The target is a DUF2480 family protein from Ornithobacterium rhinotracheale.

Target sequence: MTQIVNRVANSSLITIDLNYIFEKEISNQIINFDLKNFLKDGLILIEKDFREMLKNTNWEIYKNKYVHLYCSDEPILPGWAFLLVQCHLAPFSEFCGVGNKNDFNNAALQHYIKNMNLDDFSGKPIIIKGCGNMKINEQTYLSLIAKLQPVAKSLMYGEACSTVPLYKKK

Starting minibinder: NKIEKLVEKIIKILEESGDYSTAIEYVEELAEYIYKELKKKGKSPKHIKRVIKKVRKKLENVVEQLRKKEEEKQQ

All structures and binding outcomes described here were predicted by computer rather than measured.

## Trial 1

L14F/Y26V/E29F made a poorer predicted binder than the starting design. Originally, the binder's Leu14 and Tyr26 both rested against target Ile44. Tyr26 also hydrogen-bonded to the target backbone at Leu45 and Ile76, as Glu29 did at Gly79. Valine and phenylalanine side chains cannot form those bonds, which may explain the decline.

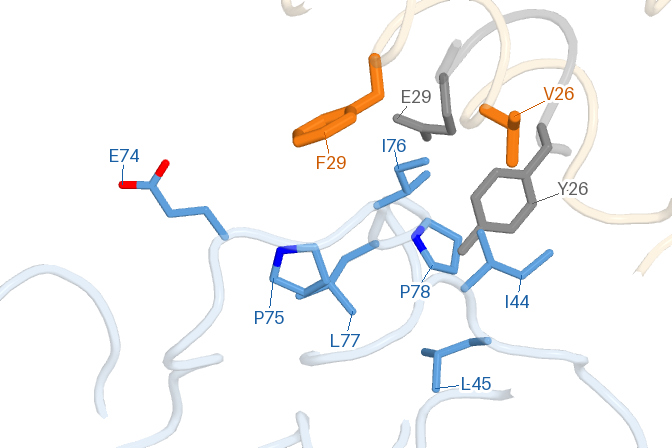
Y26V/E29F near target Ile44, Leu45, Ile76 and Pro78, with old side chains gray, new ones orange and target residues blue. The close-ups each come from a single predicted structure, whose polar contacts are dashed; the discussion ignores those that don't recur across predictions.

## Trial 2

With L14E/S21R/T22N/Y26T, the modelled interaction got much weaker. The variant could not be placed reliably, so only the old contacts offered clues. Glutamate would bring a charge against the target's hydrophobic Ile44, and threonine was probably too short to reach the backbone that binder Tyr26 had bonded to.

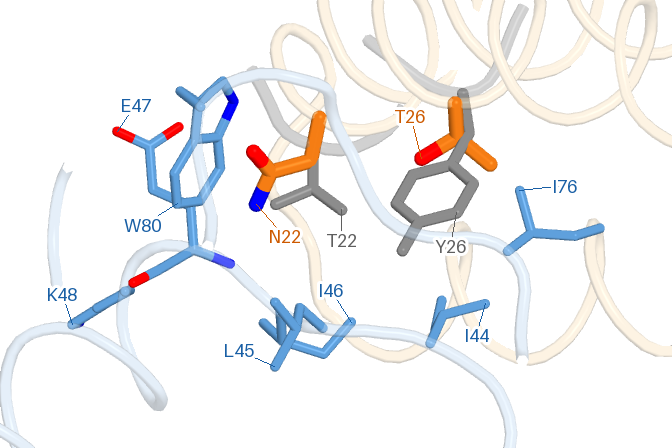
Y26T/T22N overlaid on the earlier pose, near target Ile44, Ile46, Glu47 and Ile76.

## Trial 3

K9R/I13L/Y33H was predicted to bind better and became the working design. Each new side chain kept its predecessor's target partners: Arg9 lay against Leu43, His33 against Ile76, and Leu13 against Lys40, Asp41, Leu43 and Ile44. The contacts therefore did not explain the gain, and no single mutation could be credited.

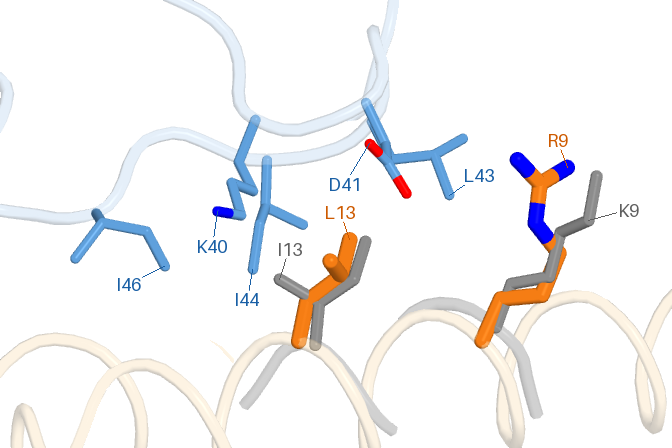
I13L/K9R beside target Lys40, Asp41, Leu43 and Ile44.

## Trial 4

T22D alone produced a far poorer predicted binder than the working design. Binder Thr22 had touched target Ile46 and hydrogen-bonded to the backbone of Glu47; with aspartate, no dependable arrangement emerged. Losing a methyl group and adding negative charge near Glu47 may have been costly in this binder, which already carried Asp19, Glu25 and Glu29 at the interface.

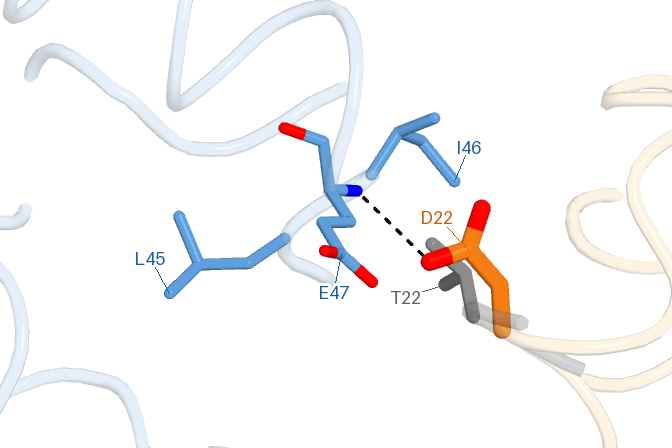
T22D beside target Leu45, Ile46 and Glu47.

## Trial 5

D19M/T22A/E29Y greatly weakened the modelled interaction. All three original residues had hydrogen-bonded to the target backbone: Asp19 at Glu47 and Lys48, Thr22 at Glu47, and Glu29 at Gly79. Disturbing them together may have removed too much anchoring, although the new contacts were unresolved.

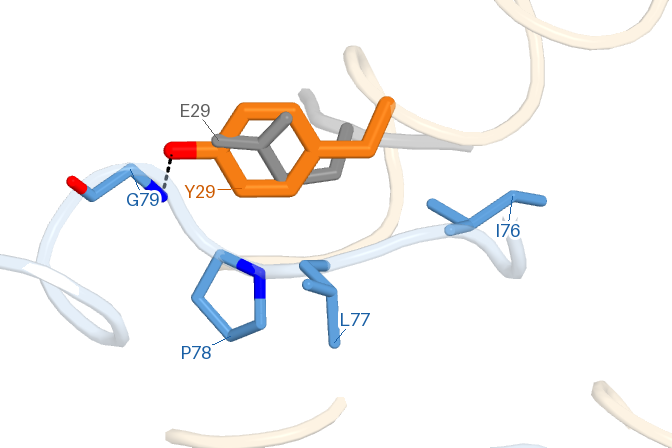
E29Y beside target Ile76, Leu77, Pro78 and Gly79.

## Trial 6

The L13F/S17K/E25L/Y26H variant was predicted to bind much worse. Larger side chains at binder positions 13 and 17 might have crowded the target loop spanning Lys40 to Ile46. Histidine, although able to hydrogen-bond, also lacks the reach of the tyrosine it replaced.

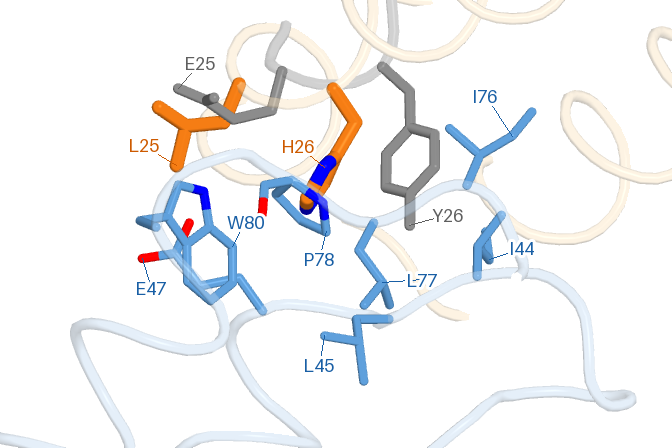
Y26H/E25L overlaid on the earlier pose, near target Ile44, Ile76, Pro78 and Trp80.

## Trial 7

After E16K/S21W/E29Q/H33F, the modelled interaction was far weaker. Binder Ser21 had hydrogen-bonded to target Glu47, a role that bulky tryptophan seemed unlikely to fill. Binder Glu16 had no consistent partner, but Glu29 and His33 lined the target's Ile76 to Gly79 stretch, so their replacement could also have contributed.

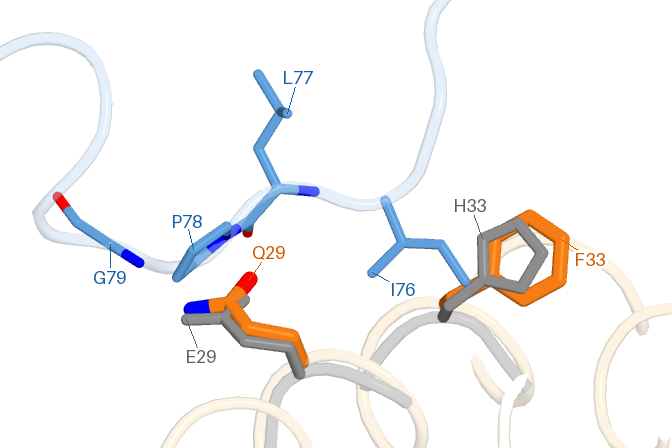
E29Q/H33F beside target Ile76, Leu77, Pro78 and Gly79.

## Trial 8

L14F/D19E/E25A/L30P gave a much poorer predicted binder. Binder Leu30 had only grazed target Ile76, but proline there could have distorted the second helix, which carried much of the interface. Alanine probably also gave up the contact between binder Glu25 and target Trp80.

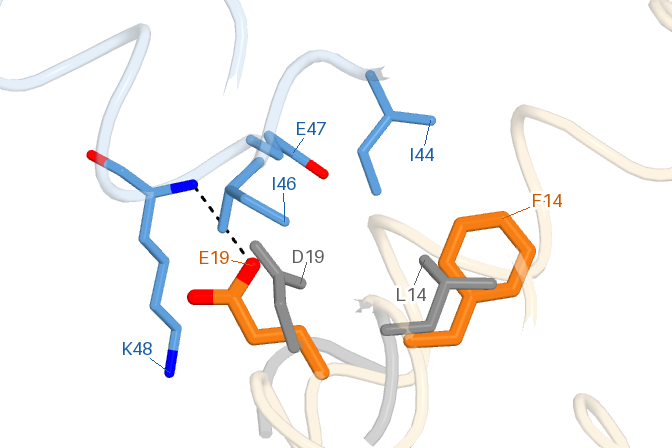
D19E/L14F near target Ile44, Ile46, Glu47 and Lys48.

## Trial 9

Combining L14K/E16R/Y26F/L30Y left the design predicted to bind far worse. Phenylalanine kept the ring of binder Tyr26 but lacked its hydrogen-bonding hydroxyl, while lysine put a charge where Leu14 had covered target Ile44. Either could have hurt, as could the extra bulk at binder position 30.

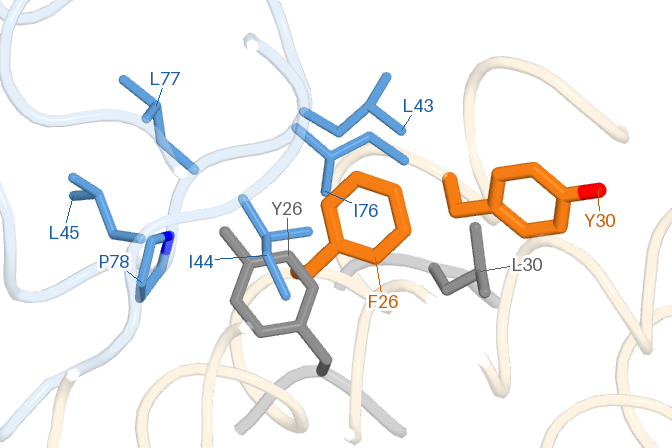
Y26F/L30Y overlaid on the earlier pose, near target Ile44, Leu45 and Ile76.

## Trial 10

R9Y/D19E/S21E made the modelled interaction much weaker. Binder Asp19 already sat near the negatively charged target Glu47. Lengthening it and turning Ser21, a hydrogen-bond partner of Glu47, into another acid plausibly traded attraction for repulsion. The effect of replacing Arg9 beside target Leu43 could not be separated out.

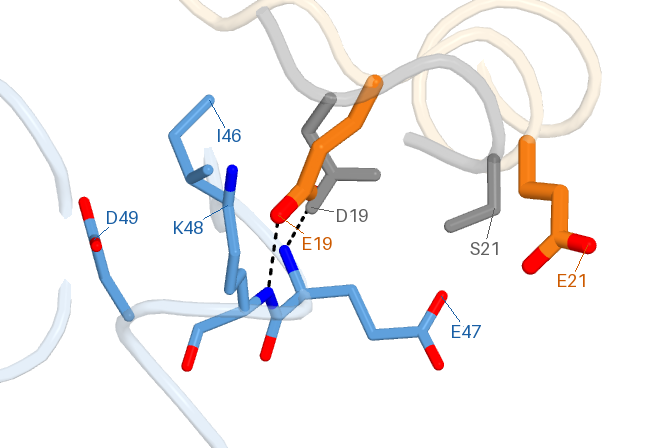
D19E/S21E beside target Ile46, Glu47, Lys48 and Asp49.

## Trial 11

With L13P/L14F/T22I/E29R, the design became a far poorer predicted binder. Proline may have bent the first helix just where Leu13 had nestled into the target loop around Leu43. Isoleucine also lacked the hydroxyl that suited binder Thr22 to bonding with the backbone of target Glu47.

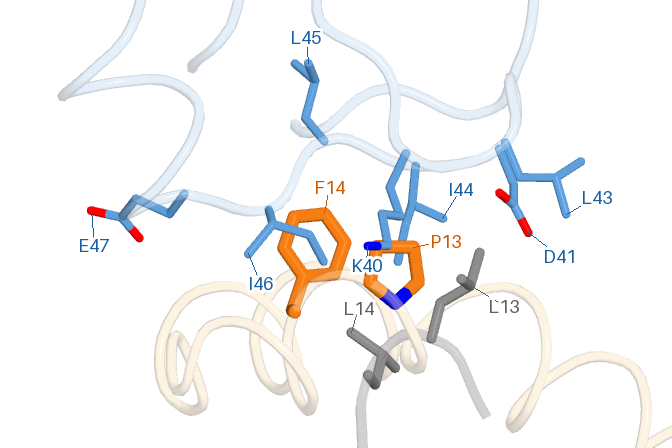
L13P/L14F overlaid on the earlier pose, near target Lys40, Asp41, Leu43 and Ile44.

## Trial 12

The single mutation E29L strengthened the modelled interaction and was carried forward. Binder Leu29 still lay against target Leu77 and Pro78, although the hydrogen bond to Gly79 disappeared, as did binder Tyr26's contact with Pro78.

Burying a charged group means stripping away its water, so leucine may have covered this nonpolar patch at less cost. Phenylalanine and tyrosine had appeared here in poorer predicted binders, but both are bulkier and came with other mutations.

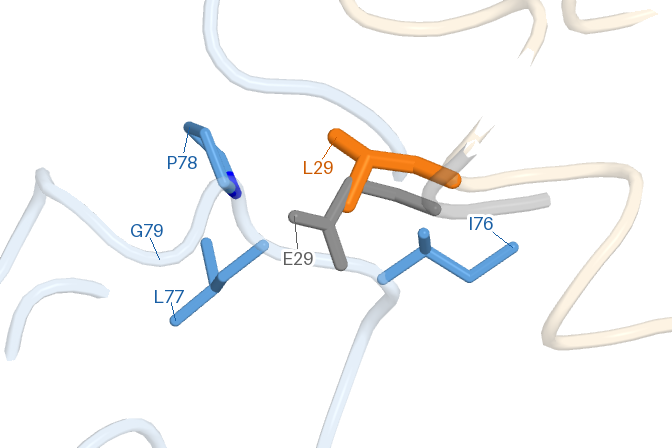
E29L beside target Ile76, Leu77, Pro78 and Gly79.

## Trial 13

T22D/E25M/E28K/K40R yielded a better predicted binder, and all four mutations entered the working design. Met25 reached both Pro78 and Trp80 on the target, where Glu25 had most recently touched only Pro78. A flexible, nonpolar side chain plausibly suited those rings. The binder's Lys28 and Arg40 made no lasting target contact.

Elsewhere, binder Ser17 gained packing and a hydrogen bond with target Lys40, Leu29 reached target Ile76, and Asp19 lost its contact with target Ile46.

Binder Asp22, so damaging in trial 4, kept threonine's contacts with target Ile46 and the Glu47 backbone despite the nearby like charge. With binder Glu25, Glu28 and Glu29 now gone, an added acid may have been easier to tolerate. Whether it actually helped remained unknown.

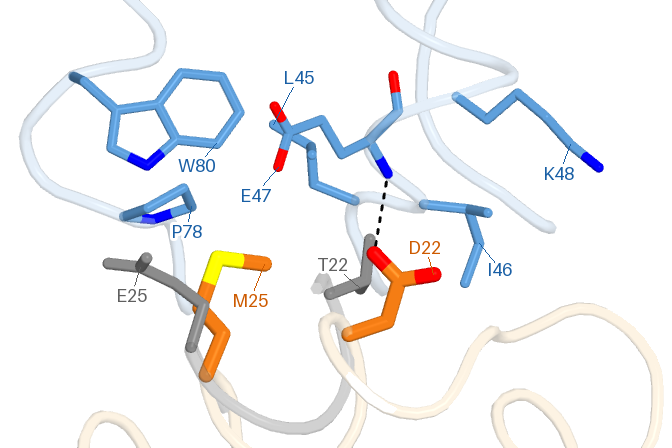
T22D/E25M near target Ile46, Glu47, Pro78 and Trp80.

## Trial 14

L14V/G18N/Y26L was predicted to bind much worse than the updated working design. Two binder side chains covering target Ile44 shrank together, and leucine could not replace Tyr26's hydrogen bonds. Binder Gly18 had only brushed target Ile46, though replacing it might have altered the binder's loop.

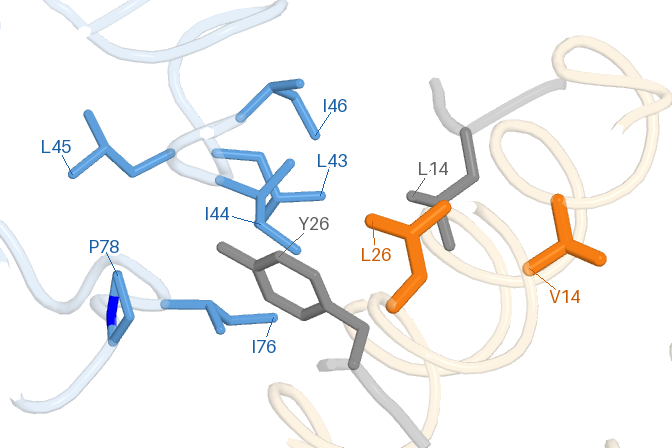
Y26L/L14V near target Ile44, Leu45 and Ile76.

## Trial 15

S17A/L30V/Q65E left the modelled interaction essentially unchanged and was not kept. Binder Ala17 still touched target Ile46 but lost serine's contacts with target Lys40, which formed a possibly compensating salt bridge with binder Glu16. Val30 only skimmed target Ile76, and binder position 65 had no stable target partner before or after.

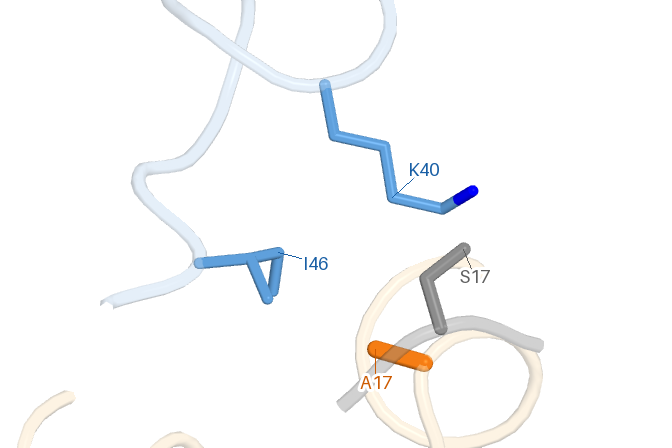
S17A beside target Lys40 and Ile46.

## Trial 16

L13E/S17D/Y26V/L29T resulted in a far weaker modelled interaction. No reliable placement emerged, but the new acids would have faced a largely hydrophobic target loop, with binder Glu13 near target Asp41. Shortening binder Tyr26 and Leu29 probably also sacrificed hydrogen bonds and packing around target Ile76.

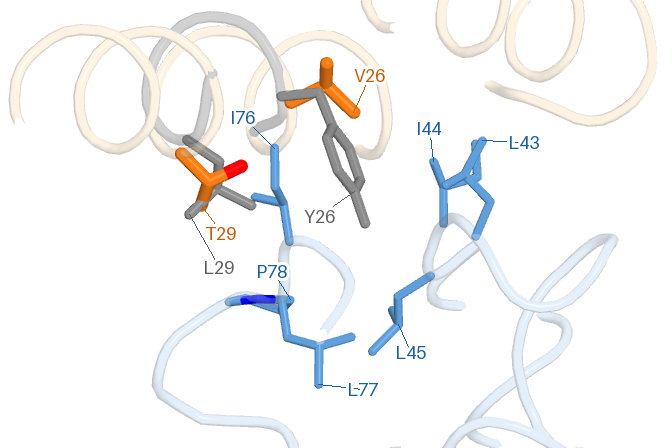
Y26V/L29T overlaid on the earlier pose, near target Ile44, Ile76, Leu77 and Pro78.

## The final design

The best design came from trial 13 and was predicted to bind far better than the start. It carried K9R/I13L/T22D/E25M/E28K/E29L/Y33H/K40R, and its interface was modelled with confidence.

Final sequence: NKIEKLVERIIKLLEESGDYSDAIMYVKLLAEHIYKELKRKGKSPKHIKRVIKKVRKKLENVVEQLRKKEEEKQQ

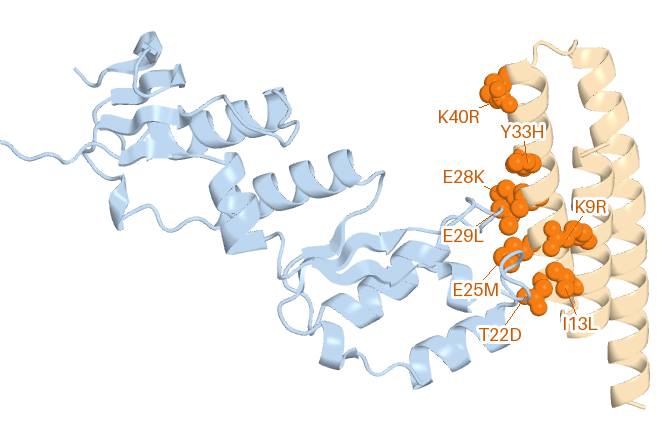
The final complex, with the target pale blue, the binder pale orange and side chains that differ from the start as orange spheres.

The predictions favored two helices covering two largely hydrophobic target loops. On the binder's first helix, aliphatic Ile10, Leu13 and Leu14 met target Ile44, while the long Arg9 lay against target Leu43. On the second, nonpolar Met25, Leu29 and Leu30, together with His33, covered the target's Ile76 to Trp80 stretch. Leucine at 29 was the only gain isolated by a single mutation.

Polar groups were favored where they could reach the target backbone: tyrosine at binder position 26 for Leu45 and Ile76, and threonine or, depending on context, aspartate at 22 for Glu47. Binder position 17 accepted a small serine or alanine.

Every variant replacing binder Leu14, Asp19, Ser21 or Tyr26 was a poorer predicted binder, although none was changed alone. With the same caution, the predictions argued against proline in the interface helices, new charges against the target's isoleucines, and a buildup of acids near its Glu47.